The target is a nucleotidyltransferase family protein from unclassified Oleiphilus.

Target sequence: MPVRPTFKGQPFGLSPDYVQVIAGIVYAVPSVEKAVIFGSRVKGNFHKGSDVDIALYGDLDYSTVSHIQYQLNEETKIPLFFDVVAYSLLENDALKEHIDRVGQLVPGQNS

Starting antibody Fv, with heavy and light chains each numbered sequentially: VH: QVQLKESGPGILQPSQTLSLTCSFSGFSLSEPGVRSSWIRQPSGKGLEWLAHIDWDDDKAYNPSLKSRLKISKDTSNNQVFLKITSVDTADTATYYCVQLQGRYWGQGTSVTVSS VL: DIVLTQSPGSLAVSLGQRATISCRASESLLGLINSRLHWYQQKPGQPPKLLIYRASNLRSGIPDRFSGSGSRTDFTLTINPVEADDVATYYCQQLLKVPYTFGAGTKLEIK

Structure prediction before any mutation:
């Protein structure tokens, strides 16, 4: 199992404040059961300035996912692009397998 | 509110070094994930990506100009710099400072290399 | 280097009609989730303005008469309906591989 990438002791290459803002937005939506970060930020080949790739689990529709993505991209001071997908709506088996293999939990607000 | 402001010499002669500064407000250059880029555009022509520098000082350069380009930053003053050595008339362009992979652009600074 | 070929080089469209601008990449732009292609609008004397990121995601504040579609190598920017304010040059940019190249541009005019 690959080691979760960090930068200066920060998981995902993100400050704890950014992780907290992300958690606040995604977990404010009741149908989100959990969220994981995946892609280059959790692989050993993290690229600086890379997107934050988030998979949401739960009974979600495209409208809800799009709204969460909009909030993350446009309503925070986080200077990054966010890509948000709903795991249950994915049709790409290779992407699902990747998320299953490397996805790292966004911790809840009471951690 | 994010603001980017480029400054440069305006006019140079061939063989000189072009020095450009980008000053930021609205973001700290030190925030994890911040990437600053330089892109240029000759008058009436297309856009050319030149270089980027990440918040952790990781860098990349356009290979076609790599030996002449040097990107750097001053995190404490929230500034990014680009130097282009040995300029010639082909380096005449508007130079743009760009943040967040195209989300924010400065107004650009015009540079003319005249013989 | 990834070459982006835009077509047409210029386009004249009546007010209220549909404009379609093509960008074709010399190799697939597909990243992990989305194709790494942005669309910009540039008016004379102004910097480029981001319209569409990741092939199909509309930037906040851009009217929804702008849309992007396509994947991998073939991408389309659609403006429907065209308004007078849309007179500009449009560029695609790939952000998959250094150098992050642009298309040569498509100039939109009202006829």
């Amino acid at each position: 199992m690959p080691v979760r990438p960090t930068f200066k002791g920060q998981p995902f290459g993100l400050s704890p404040d950014y992780v907290q803002v992300i958690a606040g937005i995604v977990y404010a939506v009741p149908s989100v059961e959990k969220a994981v970060i995946f892609g280059s930020r959790v692989k050993g080949n993290f690229h600086k300035g890379s997107d934050v790739d988030i998979a949401l689990y739960g009974d979600l529709d495209y409208s809800t996912v799009s709204h969460i993505q909009y909030q993350l991209n446009e309503e925070t001071k986080i200077p990054l692009f966010f890509d948000v997908v709903a795991y249950s709506l994915l049709e790409n088996d290779a992407l699902k397998e990747h998320i299953d293999r490397v996805g790292q939990l966004v911790p809840g607000q009471n951690s | 509110q994010v603001q980017l402001k480029e400054s440069g010499p305006g006019i140079l002669q061939p063989s000189q070094t072009l020095s450009l500064t980008c000053s930021f407000s609205g973001f700290s250059l030190s925030e994890p994930g911040v990437r600053s880029s330089w892109i240029r555009q000759p008058s009436g022509k297309g856009l050319e990506w030149l270089a980027h520098i990440d918040w952790d000082d990781d860098k990349a350069y356009n290979p076609s100009l790599k030996s002449r380009l040097k990107i750097s930053k001053d995190t404490s003053n929230n500034q990014v710099f680009l130097k282009i050595t040995s300029v010639d008339t082909a380096d005449t362009a508007t130079y743009y400072c760009v943040q967040l992979q195209g989300r924010y652009w400065g107004q650009g600074t015009s540079v003319t290399v005249s013989s | 280097d990834i070459v982006l070929t835009q077509s047409p080089g210029s386009l004249a469209v009546s007010l209220g009609q549909r404009a379609t601008i093509s960008c074709r990449a010399s190799e697939s732009l597909l990243g992990l989730i989305n194709s790494r292609l942005h669309w910009y609008q540039q008016k004379p004397g102004q910097p480029p303005k981001l319209l569409i990121y990741r092939a199909s995601n509309l930037r906040s504040g851009i009217p929804d008469r702008f849309s992007g579609s396509g994947s991998r190598t073939d991408f389309t920017l659609t403006i429907n309906p065209v308004e007078a304010d849309d007179v500009a040059t449009y560029y695609c940019q790939q952000l998959l591989k250094v150098p992050y190249t642009f298309g040569a541009g498509t100039k939109l005019e009202i006829k």

All structures and binding effects described here are computed, not measured, and may be mistaken.

The first variant is heavy W55F + heavy R103Y + light Y53S. Heavy Trp55, in CDR-H2, rests against target Phe7. Heavy Arg103 in CDR-H3 and light Tyr53 in the framework both lie against target Phe81 and hydrogen-bond to target Asn73, the arginine through that residue's backbone. Predicted binding is far weaker, and no reliable complex emerges. Disturbing both sides of Phe81 at once may be responsible, although the substitutions cannot be judged separately.

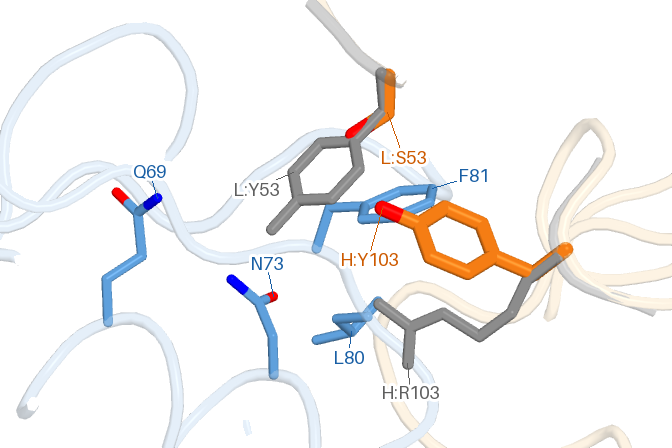
Heavy R103Y and light Y53S, overlaid on the starting pose near target Asn73 and Phe81, with old side chains gray, new ones orange and target residues blue. Only one of the repeated predictions is pictured each time, with dashes for its possible hydrogen bonds; a bond that most other predictions lack is treated as absent in the text.

Heavy E31F + heavy L100M + light Y53K replaces residues that touch target Tyr18, Pro79 and the Asn73/Phe81 pair, respectively. The variant underperforms in silico. Heavy Phe31 only grazes Tyr18, while heavy Met100 keeps the Pro79 contact. Light Lys53 forms a salt bridge with target Glu74 but leaves Phe81, as do heavy Gln101 and Arg103. New charge pairs, here and in CDR-H2, apparently do not repay the uncovering of this aromatic ring.

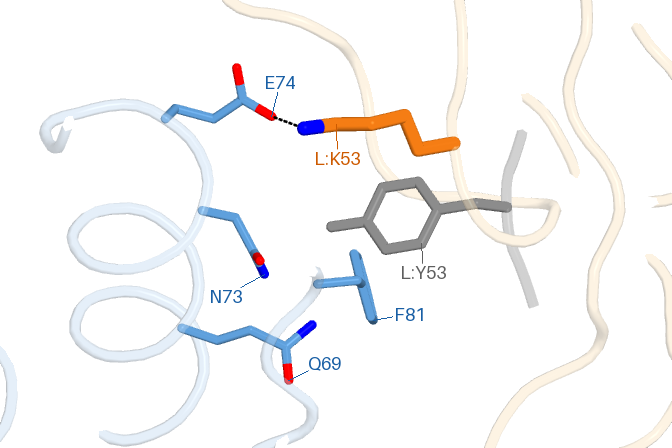
Light Y53K with target Gln69, Asn73, Glu74 and Phe81.

Next comes heavy P32E + light Y53I + light S60I. Heavy Pro32, in CDR-H1, only brushes target Gln10, Gly13 and Leu80. Light Tyr53 has its contacts with target Asn73 and Phe81, and light Ser60, in CDR-L2, hydrogen-bonds to target Tyr70 and touches Glu74. Predicted affinity is higher, and this variant becomes the baseline. Heavy Glu32 hydrogen-bonds to the backbone of target Ser15 and, through its own backbone, to Tyr18. Light Ile53 keeps a nonpolar surface against Asn73 and Phe81, while light Ile60 lies along Tyr70 and Glu74 and bonds to the latter through its backbone. The gain plausibly combines a new polar anchor with continued cover of Phe81.

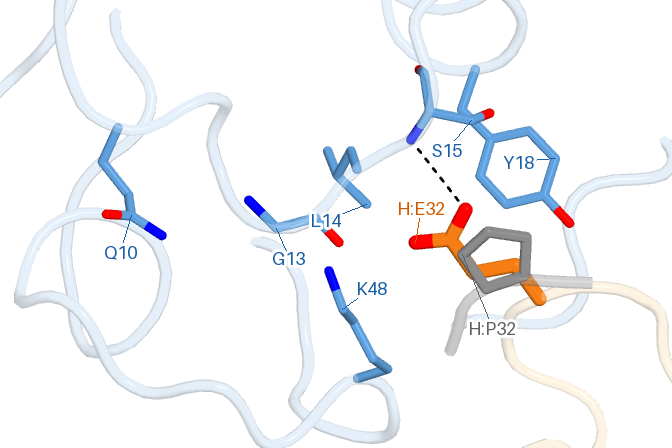
Heavy P32E with target Gly13, Leu14, Ser15 and Tyr18.

Light R36K alters a CDR-L1 residue that forms a salt bridge with target Asp51. On its own, the substitution is predicted to be advantageous, and it is carried forward. Lysine keeps the bridge, and light Arg54 now also packs against target Asp83. The slimmer cation may give that arginine room to settle on the acidic patch.

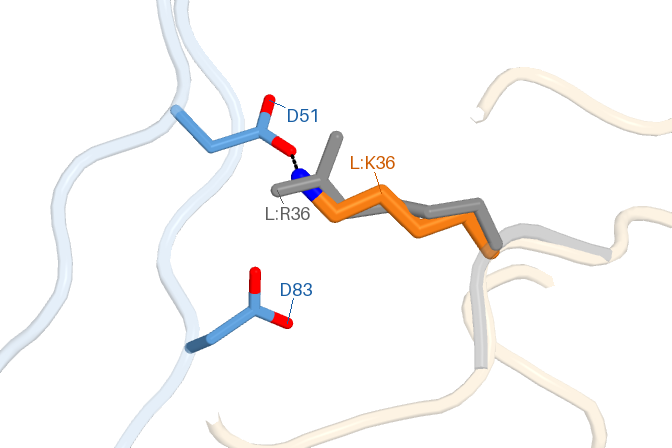
Light R36K with target Asp51 and Asp83.

In heavy G33R + heavy R103K + light H38S, the glycine of CDR-H1 has only glancing contact with target Pro79 and Leu80. Heavy Arg103 bonds to the backbone of target Asn73 and Leu80 and, like light His38, touches Phe81. The combination is predicted to be severely damaging. The binder shifts, and heavy Arg33 reaches target Phe7, Gly13 and the like-charged Arg41. Heavy Lys103 stays on Phe81 without the backbone bonds, light Ser38 loses steady contact, and heavy Glu32 loses its bonds to target Ser15 and Tyr18. Repulsion and lost anchors probably both contribute.

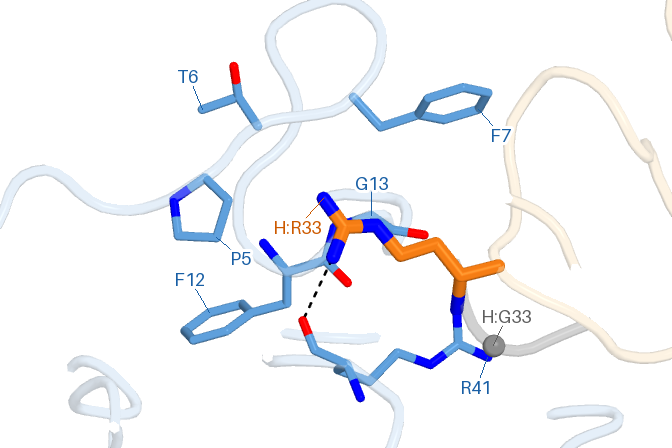
Heavy G33R with target Phe7, Gly13 and Arg41, the earlier binder overlaid on the new pose.

Heavy S30K + heavy V34G changes a CDR-H1 serine with no lasting target contact and a valine that sits against target Pro79. Predicted binding is weaker. Heavy Lys30 finds no partner, heavy Gly34 hardly reaches Pro79, and heavy Glu32 loses its bond to the target Ser15 backbone. Removing the valine likely costs nonpolar contact and loosens the loop.

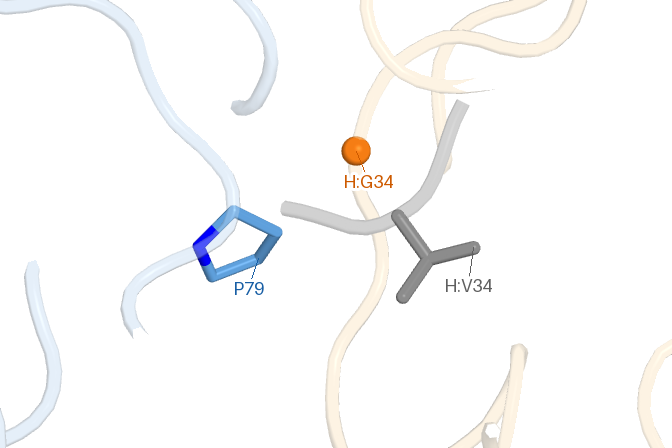
Heavy V34G with target Pro79.

Light N34L + light L58I + light I60V involves an asparagine hydrogen-bonded to target Gln69 and Asp83, a leucine at the fringe of target Tyr70 and Glu74, and the isoleucine on Glu74. Predicted affinity is essentially unchanged, so the baseline stays. Light Leu34 touches Asp83 without the hydrogen bonds, light Ile58 remains peripheral, and light Val60 retains the Glu74 contacts. The asparagine's bonds seem dispensable in this combination, perhaps because water is nearly as good a partner.

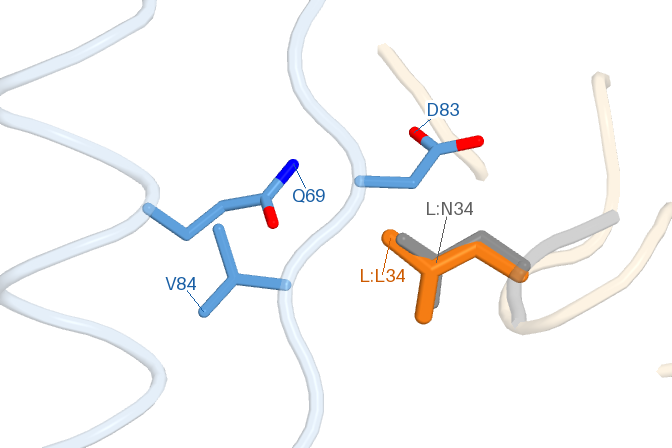
Light N34L with target Gln69, Asp83 and Val84.

The next variant is heavy E32T + heavy Q101N + light R59K. Heavy Glu32 touches target Leu14 and bonds to Ser15 and Tyr18, heavy Gln101 lies against target Phe81, and light Arg59 pairs with target Glu74. It underperforms badly in silico, yielding no dependable binding mode. Each replacement is shorter than the original and may fall short of its partner, and threonine also removes the charge at heavy 32.

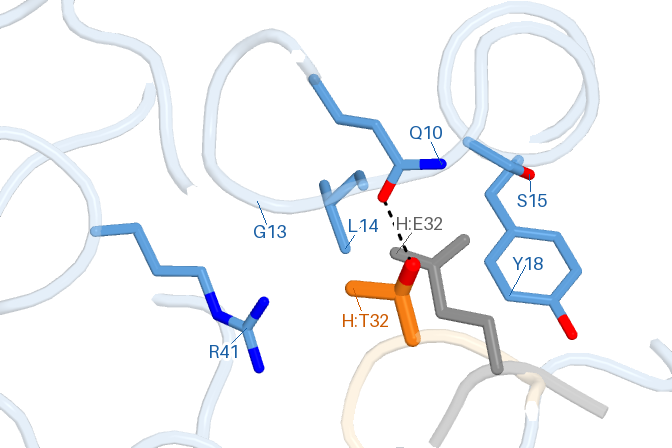
Heavy E32T with target Leu14, Ser15 and Tyr18.

Heavy G33W + light R54K + light N57D changes the glycine near target Pro79 and Leu80 along with two CDR-L2 residues. Light Arg54 bridges to target Asp51 and Asp83 and touches Phe81, while light Asn57 hydrogen-bonds to target Gln69. Predicted affinity is much lower, and the complex cannot be modelled with confidence. Tryptophan may crowd the loop, lysine may not span the aspartates as a guanidinium does, and the new aspartate adds negative charge near an acidic surface.

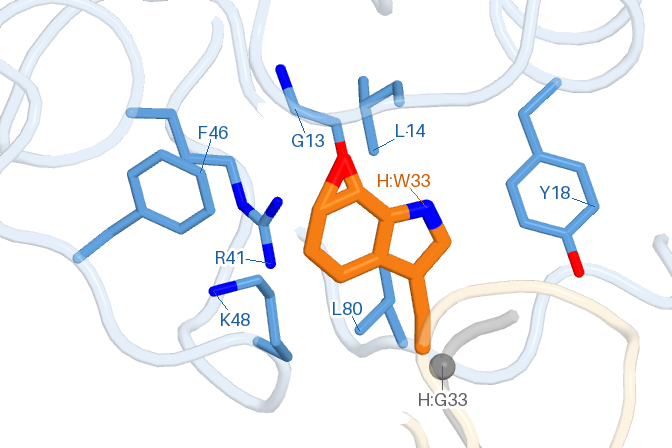
Heavy G33W with target Gly13, Tyr18, Lys48 and Leu80.

Heavy W55M + light V98I replaces a tryptophan that now leans on target Lys48 and a CDR-L3 valine with no regular target contact. This pair outperforms the baseline in silico and succeeds it. Heavy Met55 scarcely meets Lys48, and light Ile98 also stays clear of the target. The gains lie nearby: heavy Glu32 forms a salt bridge with Lys48, heavy Arg35 touches target Gly49, and heavy Asp54 bonds to the Gly49 backbone. Removing the bulky indole may let this target loop nestle closer, though a contribution from Ile98 cannot be excluded.

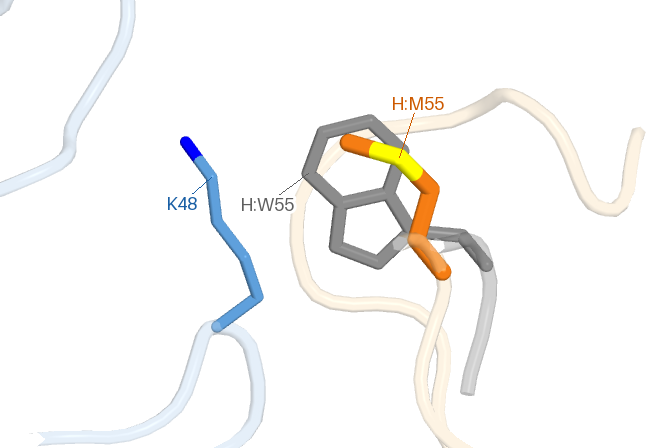
Heavy W55M with target Lys48.

Heavy E32Q + heavy G33Y alters the glutamate that links target Ser15, Tyr18 and Lys48, and the glycine that skims Lys48, Gly49, Pro79 and Leu80. Predicted binding is weaker. Heavy Tyr33 spreads across the site and bonds to the backbone of target Gly13 and Ser15, but heavy Gln32 keeps only a faint contact with Lys48, and heavy Gln101 loses its bond to Gly49. Broad aromatic contact seems a poor exchange for the charged anchor.

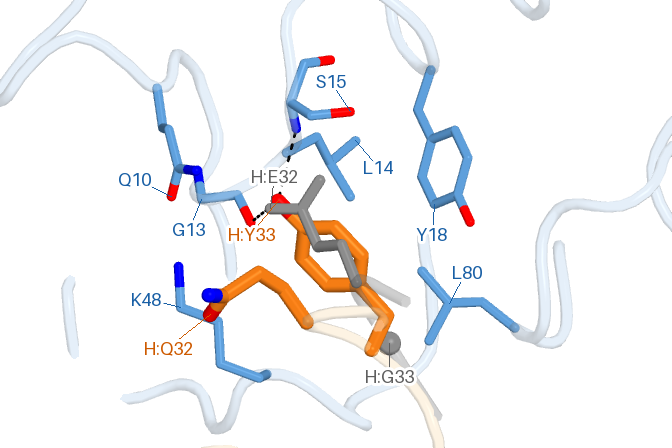
Heavy G33Y and E32Q with target Gly13, Ser15, Tyr18, Lys48 and Leu80.

Heavy G33N + light I60Y varies the same glycine together with the isoleucine lying against target Glu74. Here predicted affinity is lower. Heavy Asn33 bonds to the backbone of target Gly13 and Lys48 and touches Tyr18, while heavy Glu32 loses both Tyr18 and the Lys48 salt bridge. Light Tyr60 keeps the backbone bond to Glu74 but not the packing. A side chain at heavy 33 appears to compete with Glu32 for the same partners.

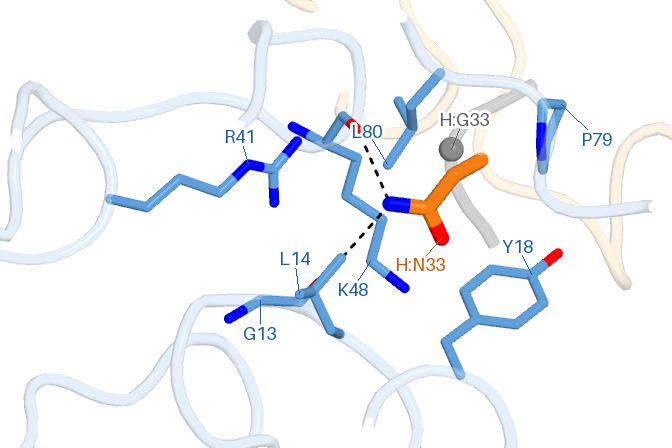
Heavy G33N with target Gly13, Tyr18, Lys48 and Leu80.

In heavy L100F + light I33T, the leucine touches target Pro79, and the CDR-L1 isoleucine contacts target Phe38, Asp53, Asp83, Val84 and Val85. The pair is predicted to be tolerated, with no clear gain, and is not adopted. Heavy Phe100 stays on Pro79, and light Thr33 keeps just Phe38 and Val85. These may be the contacts that matter most, unless the phenylalanine offsets a loss.

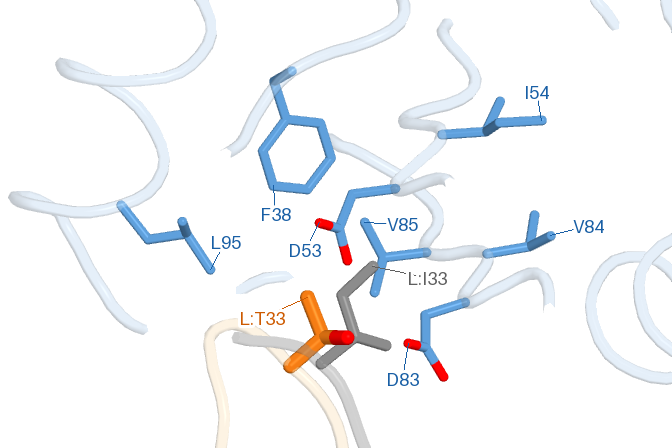
Light I33T with target Phe38, Asp53, Asp83, Val84 and Val85.

Heavy E32K + light I33F reverses the charge paired with target Lys48 and enlarges the residue nestled against target Phe38 and Val85. Predicted binding is far weaker, with no credible docked arrangement. Heavy Lys32 would be expected to repel Lys48, and light Phe33 may be too large for a site that accepts isoleucine and threonine.

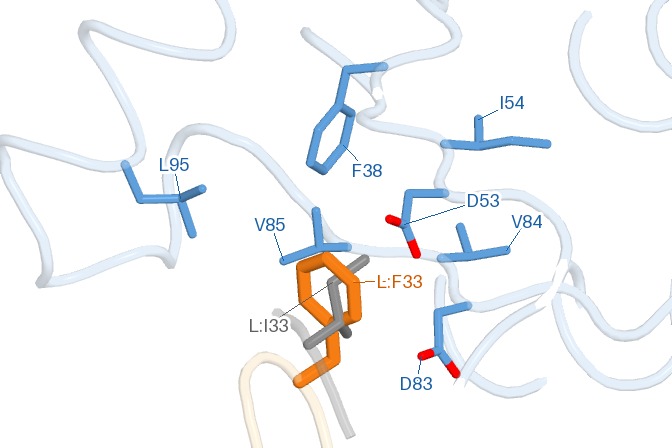
Light I33F with target Phe38, Asp53, Asp83 and Val85.

Heavy D58L + heavy R103N changes a CDR-H2 aspartate hydrogen-bonded to target His47 and the arginine that covers target Phe81 while bonding to the Asn73 and Leu80 backbone. The variant is predicted to be highly damaging, and its placement is uncertain. Leucine's side chain cannot hydrogen-bond to His47, and asparagine probably lacks the reach of arginine.

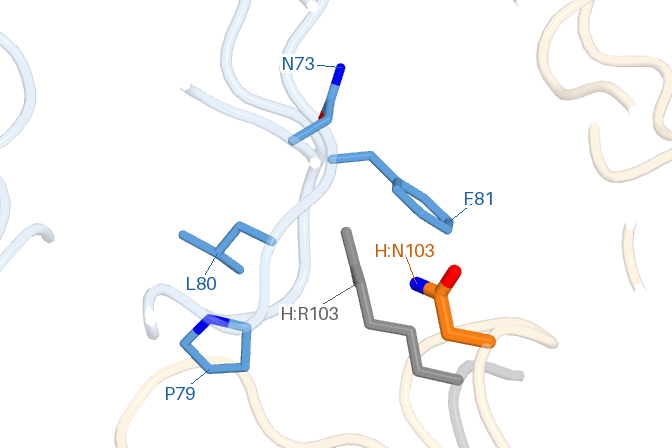
Heavy R103N with target Asn73, Pro79, Leu80 and Phe81.

Heavy G33A + light H38Y + light L58W enlarges the glycine near target Lys48 and Leu80, the histidine on target Phe81 and a leucine just grazing target Tyr70. Predicted affinity is much lower, and no trustworthy complex is obtained. Crowding at the glycine or around Phe81 is plausible, but there are no modelled contacts to identify the cause.

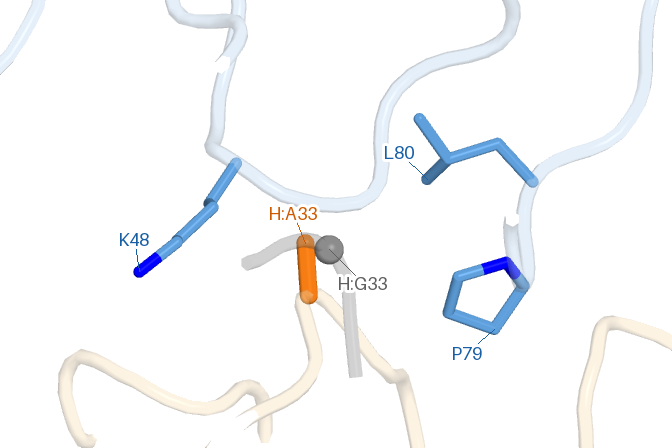
Heavy G33A with target Lys48, Pro79 and Leu80.

The best design overall carries heavy P32E + heavy W55M + light R36K + light Y53I + light S60I + light V98I. Its interface is modelled with confidence, and its predicted binding is far stronger than that of the starting antibody.

Final sequence: VH: QVQLKESGPGILQPSQTLSLTCSFSGFSLSEEGVRSSWIRQPSGKGLEWLAHIDMDDDKAYNPSLKSRLKISKDTSNNQVFLKITSVDTADTATYYCVQLQGRYWGQGTSVTVSS VL: DIVLTQSPGSLAVSLGQRATISCRASESLLGLINSKLHWYQQKPGQPPKLLIIRASNLRIGIPDRFSGSGSRTDFTLTINPVEADDVATYYCQQLLKIPYTFGAGTKLEIK

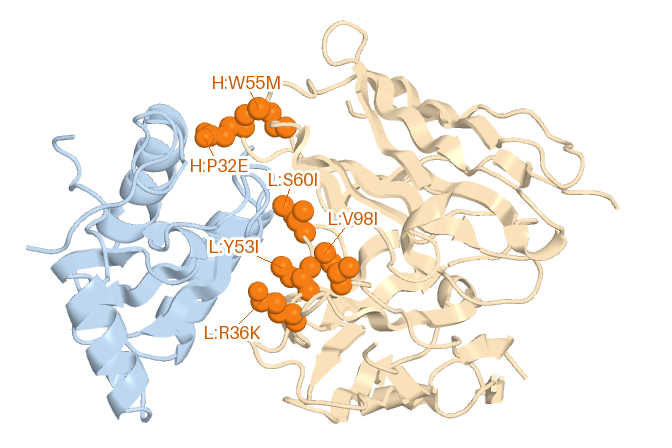
The final complex, with the target pale blue, the binder pale orange and side chains that differ from the start as orange spheres.

The predictions favor a binder that keeps target Phe81 enclosed, using heavy Gln101 and Arg103 and light His38, Ile53 and Arg54, and that meets target Pro79 with nonpolar side chains at heavy 34 and 100. They favor cations toward the target's acids: light Lys36 at Asp51, light Arg54 at Asp51 and Asp83, and light Arg59 at Glu74, with a branched aliphatic residue alongside at light 60. Target Phe38 and Val85 suit a compact branched residue at light 33. On the heavy chain, the preference is for glutamate at 32 to link target Ser15, Tyr18 and Lys48, glycine at 33, methionine over tryptophan at 55, and aspartates at 54 and 58 facing target Gly49 and His47.

The changes to avoid are replacing heavy Glu32 or Arg103, adding a side chain at heavy 33, and trading cover of target Phe81 for a salt bridge. Every variant that does so underperforms in silico, although each also carries other substitutions, so these warnings rest on patterns across variants.